A leucine on one of the target's helices stood out at this site, surrounded by aromatic, aliphatic and acidic side chains of the starting binder. The target was a bacterial DUF2007 domain-containing protein, possibly just one domain of it, and the binder was an 84-residue minibinder. All structures and mutation effects described here came from computation, and none was measured.

Target: MLKAVTLAEIEKIFTVIERHGLSREAVVIPLRPAAPGTVNMLANGKLEIVVDSQVPIDDWLATLDANITALMAEDGKR

Starting binder: SIIIRIEREPDVGLYVRGRDEDTGRSFPSFSTRTEGLSPEETRREIVEIIREFMESYSPSKLRKVSRELRRFLRNGENEVRIIL

Here is the predicted structure of the unmutated complex.
Amino acid sequence: MLKAVTLAEIEKIFTVIERHGLSREAVVIPLRPAAPGTVNMLANGKLEIVVDSQVPIDDWLATLDANITALMAEDGKR
Amino acid sequence: SIIIRIEREPDVGLYVRGRDEDTGRSFPSFSTRTEGLSPEETRREIVEIIREFMESYSPSKLRKVSRELRRFLRNGENEVRIIL
Repeated sequence: MLKAVTLAEIEKIFTVIERHGLSREAVVIPLRPAAPGTVNMLANGKLEIVVDSQVPIDDWLATLDANITALMAEDGKR
Repeated sequence: SIIIRIEREPDVGLYVRGRDEDTGRSFPSFSTRTEGLSPEETRREIVEIIREFMESYSPSKLRKVSRELRRFLRNGENEVRIIL
């Protein structure tokens, strides 16, 4: 399935983002999902969230949450 | 009225936001990249997100969104404001 990210998925992602104290302006969500989904810090300081194309969004949110936690811990090690 | 704003963000892609002025409900504003999508594919995907936001089917409003977005994606304007 090559369907783009839905509004419902975006809303769920933002719920997770807000728990980490991040604003919606700090996030980039490509329209095209990928296998696997990823979370990366971009050079401009924004968080890029590529939605997983094979895992249902409700199941993937835990992975997203853990990945954000790990990523922010790595950045804070300076 | 529903007001949709789409802006080009240099080095990122598109920033999409919107609001339903009658209910106060806001579109979850987000930045996106359109890499790997043609302008027509991008238009279709964004129209589907806007349709989901509207909650009610409205063929004339969706045609307006589609037409204005098509022009925006082709013309290189920095932003478009669509009033439904």

That leucine was Leu7, met by the binder's first helix and a loop. Nearby, the binder's third strand paired with the target strand at Ile29, just before the loop carrying Leu31. Each step mutated the incumbent, the best design up to then, and was compared with it.

In the first step, Phe53→Asn was predicted to be deleterious. The phenylalanine, on the binder's first helix, had rested against target Leu7, and the variant could not be placed with confidence. A small polar amide was probably a poor partner for leucine.

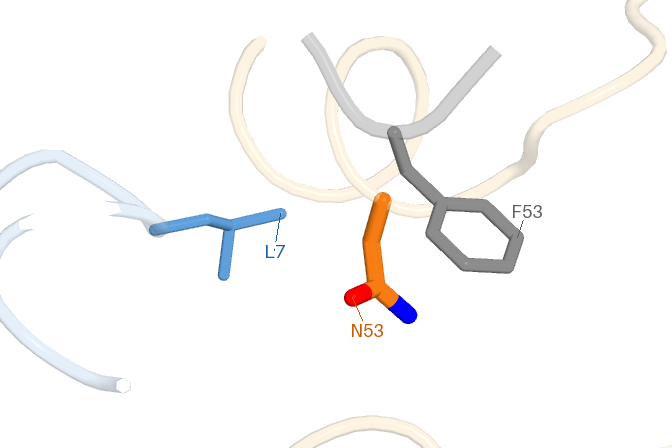
Phe53→Asn beside target Leu7, with the old side chain in gray, the new one in orange and target residues in blue. The close-ups each come from a single predicted structure, whose polar contacts are dashed; some don't hold up in repeat predictions, and the text doesn't count them.

With Arg33→Asp, predicted affinity decreased. This third-strand arginine had lain against target Pro30 and formed a salt bridge with Glu48. No reliable pose emerged, plausibly because aspartate brought a negative charge toward that glutamate.

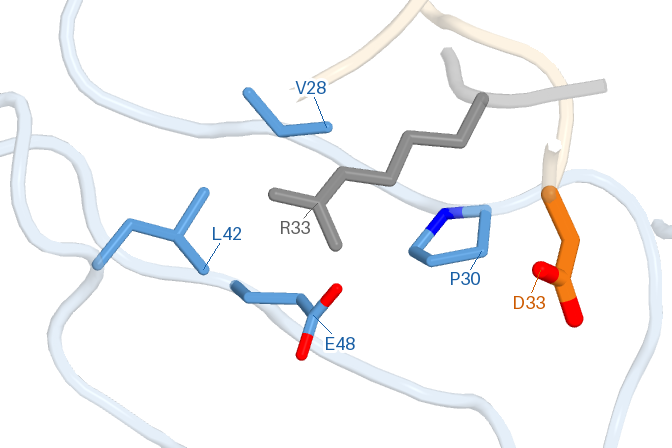
Arg33→Asp with target Val28, Pro30, Leu42 and Glu48.

Glu52→His and Phe53→Tyr together were disfavored by the calculation. Both original helix residues had touched target Leu7, and the glutamate had also hydrogen-bonded to the backbone of Leu7 and Ala8. Histidine may have been unable to replace those bonds, but the pose was uncertain and neither mutation was tested alone.

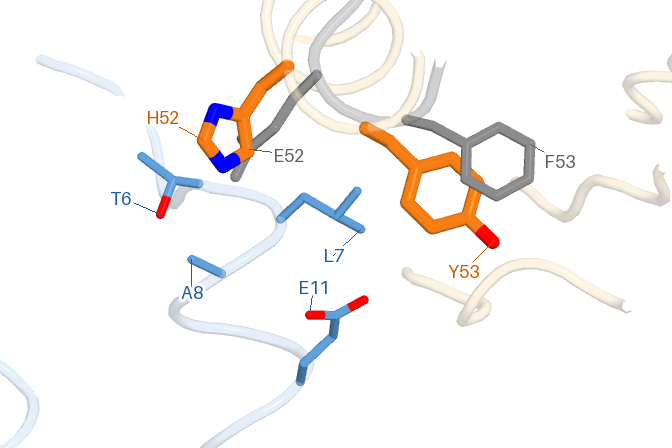
Glu52→His and Phe53→Tyr, overlaid on the earlier pose, near target Thr6, Leu7, Ala8 and Glu11.

Leu37→Lys was predicted to diminish binding. From a binder loop, the leucine had covered target Leu31 and Arg32. The variant's placement was unreliable, but a positive charge beside a leucine and an arginine seemed a likely liability.

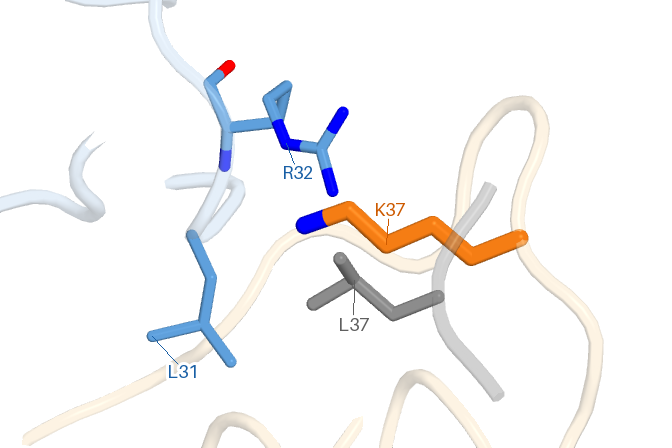
Leu37→Lys, overlaid on the earlier pose, with target Leu31 and Arg32.

Ser31→Tyr with Glu45→Met was predicted to boost binding, and this variant became the incumbent. On the third strand, tyrosine kept the serine's contact with target Val28 and its backbone hydrogen bond to Ile29, while also reaching Glu25 and Lys46. On the helix, methionine retained target Ala4 and Leu31 and added Leu2, nonpolar neighbors that presumably suited it better than a carboxylate. Binder Glu9 lost its salt bridge to target Lys46, but binder Val12 now touched that lysine and binder Asp11 gained a backbone hydrogen bond to target Asn44. The two mutations' contributions could not be separated.

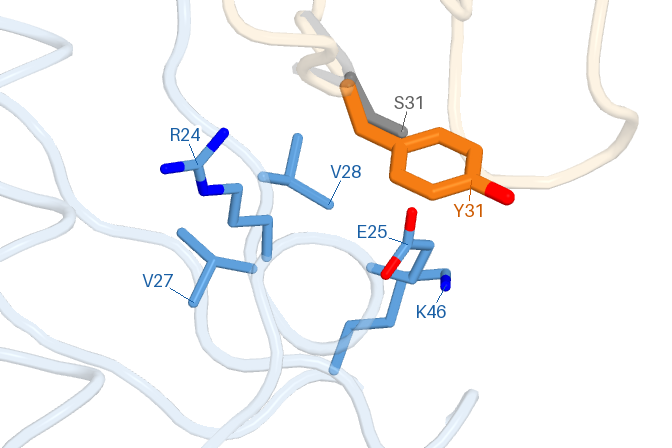
Ser31→Tyr among target Arg24, Glu25, Val27, Val28 and Lys46.

For Ile49→Leu, predicted affinity decreased sharply. The isoleucine, on the first helix, had leaned on target Leu7, and the variant had no dependable pose. The contacts did not explain so large an effect from so conservative a swap.

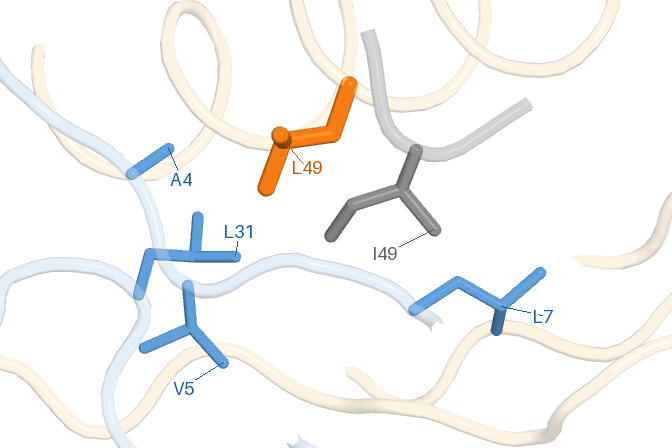
Ile49→Leu, overlaid on the earlier pose, near target Ala4, Val5, Leu7 and Leu31.

Ile46→Arg was predicted to be highly damaging. This helix position had made a hydrophobic contact with target Leu31. The binding mode became uncertain, perhaps because a long, charged side chain could not be accommodated there.

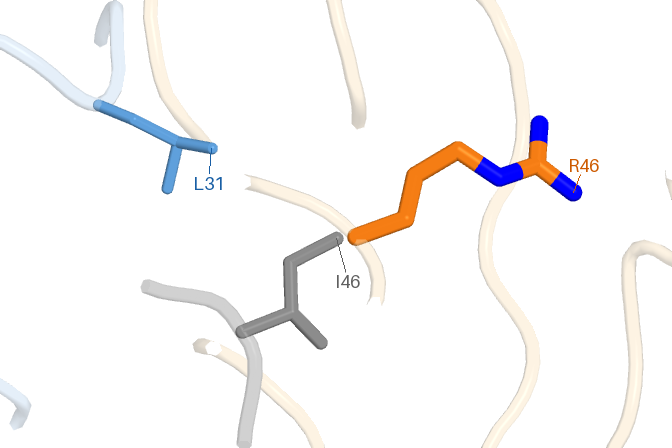
Ile46→Arg, overlaid on the earlier pose, beside target Leu31.

The calculation favored Phe27→Met, which was carried forward. This binder loop position touched target Leu7 both before and after. A flexible methionine might have fitted the leucine better than a rigid ring, though the contacts themselves offered no explanation.

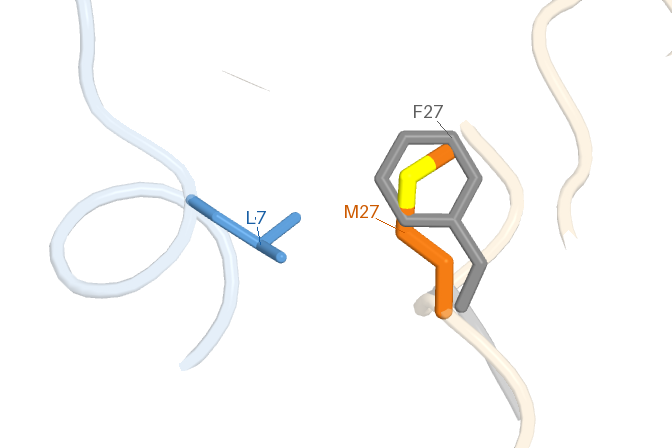
Phe27→Met next to target Leu7.

Thr32→Val was predicted to be deleterious. In the incumbent, this third-strand threonine had touched target Leu31 and hydrogen-bonded to the backbone of Ile29 and Leu31. Valine, similar in shape but lacking the hydroxyl, kept only the nonpolar contact, probably leaving a branched group against polar backbone with nothing to compensate. Binder Met27 and Phe53 also came away from target Leu7, and binder Asp11 lost its bond to target Asn44.

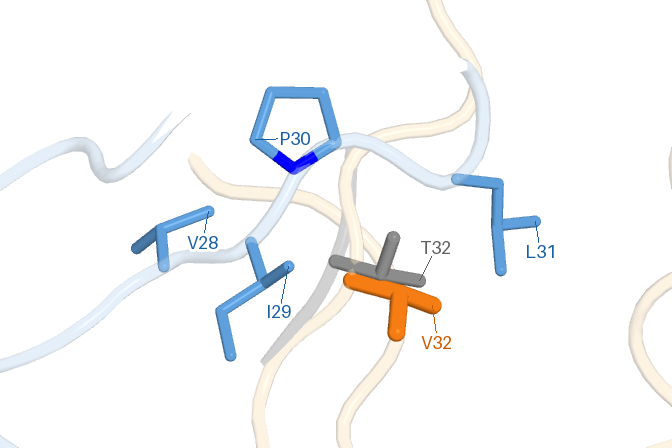
Thr32→Val alongside target Val28, Ile29, Pro30 and Leu31.

Combining Val12→Met with Thr32→Ile was predicted to diminish binding greatly. On the binder's second strand, valine had sat against target Lys46, whereas methionine only grazed Val28, Asn44 and Lys46. Isoleucine still touched target Leu31 but lacked the threonine's hydrogen bonds. Binder Phe30 also left target Phe14, and binder Tyr31 left target Glu25. This step alone could not apportion the loss between the mutations.

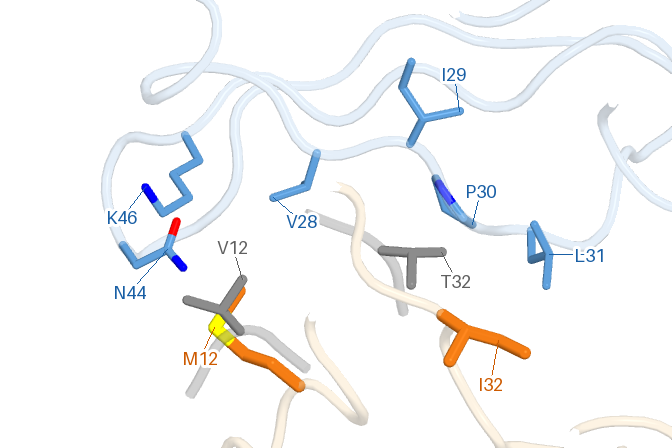
Val12→Met and Thr32→Ile with target Val28, Ile29, Pro30, Leu31, Asn44 and Lys46.

The pair Met27→Tyr and Arg33→Val was strongly disfavored by the calculation. The methionine had contacted target Leu7, while the arginine had spanned target Val28 and Pro30 and paired with Glu48. The complex could not be modelled confidently. Valine could not form that salt bridge, which fitted the earlier aspartate result, but the tyrosine may also have contributed.

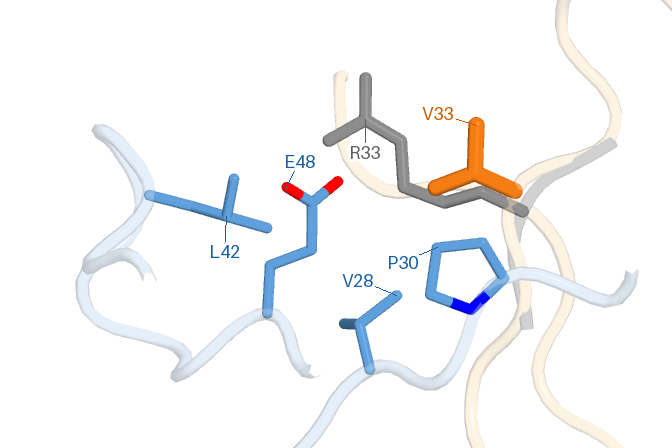
Arg33→Val facing target Val28, Pro30, Leu42 and Glu48.

Ile49→Leu, tried again on the incumbent that now carried Met27, was predicted to be advantageous and was kept. Leucine held the contact with target Leu7 and added Thr6, and binder Phe30 reached target Leu31. Meanwhile, binder Glu41 and Met45 lost target Leu2, and binder Phe53 lost target Leu7. Only position 27 differed from the earlier attempt. Since binder positions 27 and 49 both touched target Leu7, their shapes may have been interdependent, although the reversal could also have reflected variability in the prediction.

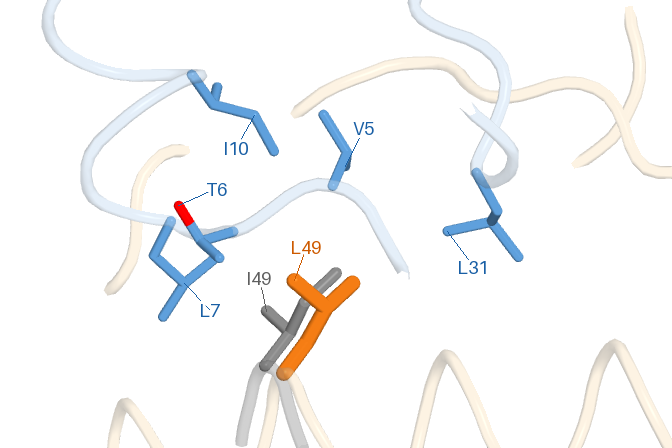
Ile49→Leu among target Val5, Thr6, Leu7, Ile10 and Leu31.

Thr32→Ile on its own was predicted to be very damaging. Again the contact with target Leu31 survived and the hydrogen bonds to the target backbone did not. Binder Pro28, Phe30 and Leu37 lost target Ile10, Leu31 and Arg32, respectively, suggesting that the extra bulk disturbed the surrounding fit.

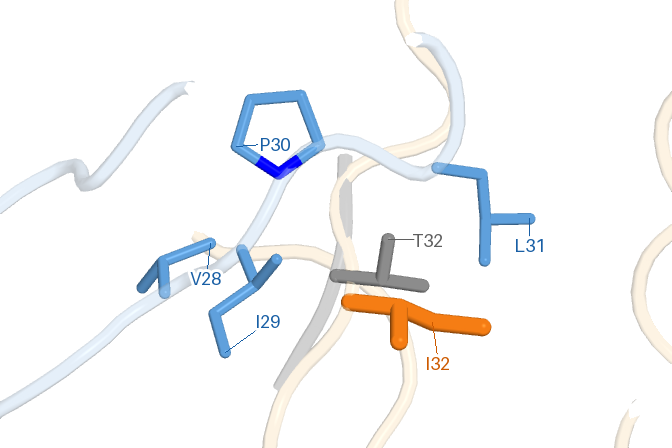
Thr32→Ile against target Val28, Ile29, Pro30 and Leu31.

Predicted affinity increased with Thr32→Ala, giving a new incumbent. Alanine also gave up the threonine's hydrogen bonds while still touching target Leu31, so those bonds were evidently dispensable. Next door, binder Arg33 gained a backbone-to-backbone hydrogen bond with target Ile29 and closer contact with Glu48. Binder Glu41 regained target Leu2, though binder Asp11 lost its bond to target Asn44. The small side chain probably let the strands settle together in a way that valine and isoleucine had obstructed.

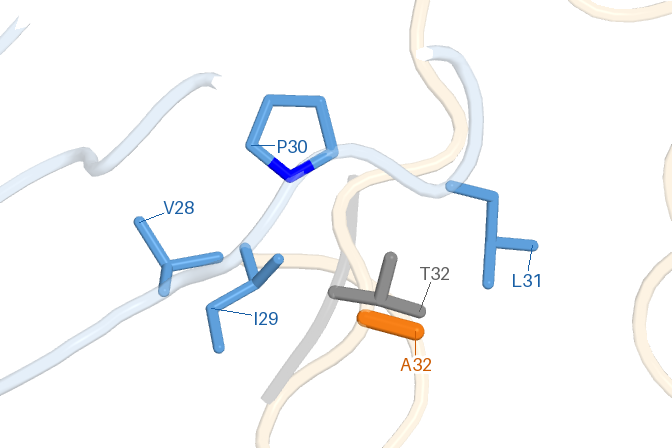
Thr32→Ala by target Val28, Ile29, Pro30 and Leu31.

Leu37→Val was predicted to be strongly deleterious. Where leucine had covered target Leu31 and Arg32, valine merely brushed Arg32, and binder Met45 lost target Leu2. Taken with the lysine result, this suggested that the loop position needed both reach and nonpolar character.

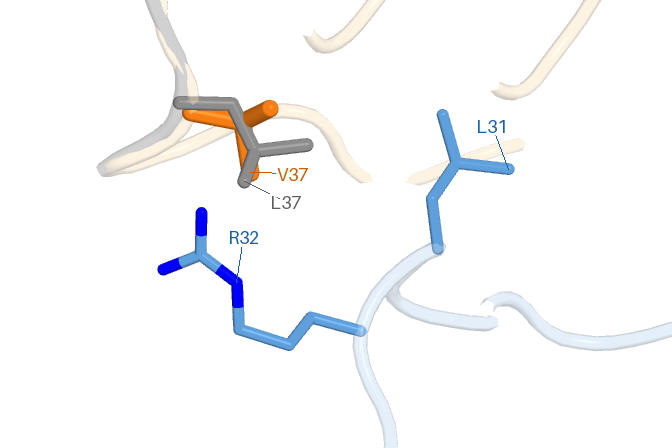
Leu37→Val near target Leu31 and Arg32.

Under Ala32→Trp, predicted affinity decreased steeply. Tryptophan extended beyond the alanine's partner, target Leu31, to Val5, Ile10 and Ile29, while binder Phe30 lost target Leu31. Touching more of the target did not help, probably because the ring crowded the junction between the strands.

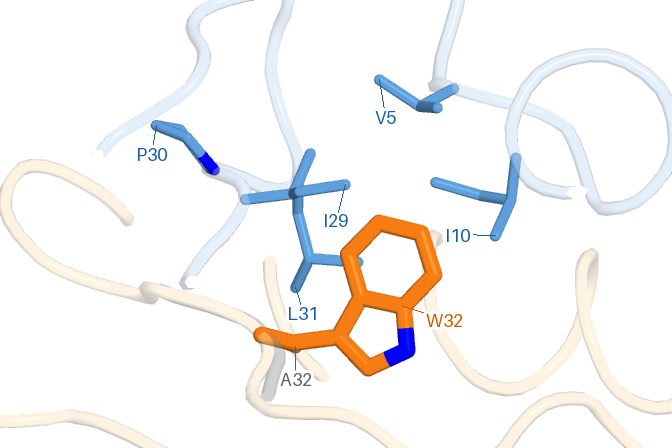
Ala32→Trp amid target Val5, Ile10, Ile29, Pro30 and Leu31.

The best design overall carried Phe27→Met, Ser31→Tyr, Thr32→Ala, Glu45→Met and Ile49→Leu. Its predicted affinity was far above that of the start, and its interface was modelled with confidence.

Final binder: SIIIRIEREPDVGLYVRGRDEDTGRSMPSFYARTEGLSPEETRRMIVELIREFMESYSPSKLRKVSRELRRFLRNGENEVRIIL

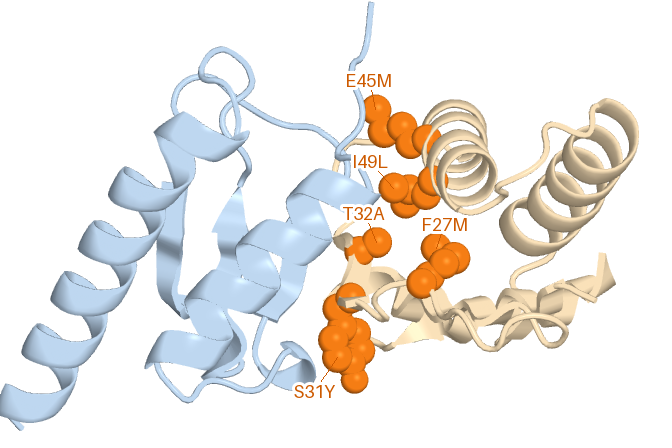
The final complex, with the target in pale blue, the binder in pale orange and the side chains that differ from the start as orange spheres.

The predictions favored a binder that covered the target's Leu7 and Leu31 with nonpolar side chains and paired closely with its strand at Ile29. Around target Leu7, they favored methionine at binder position 27 and, in its presence, leucine at 49, with Glu52 retained for its hydrogen bonds to the target backbone and Phe53 left in place. Around target Leu31, they favored leucine at binder position 37, isoleucine over arginine at 46, and a small alanine at 32. Binder Arg33 supplied the positive charge opposite target Glu48, and binder Tyr31 and Met45 were favored as a pair. Binder Pro28 and Phe30 covered target Ile10 and Phe14 in the final model but were never varied.

The predictions argued against a small polar residue at binder position 53, positive charge at 37 or 46, a shorter side chain at 37, and replacing the arginine at 33. At position 32, they disfavored branched or bulky hydrophobic residues, even one that touched more of the target.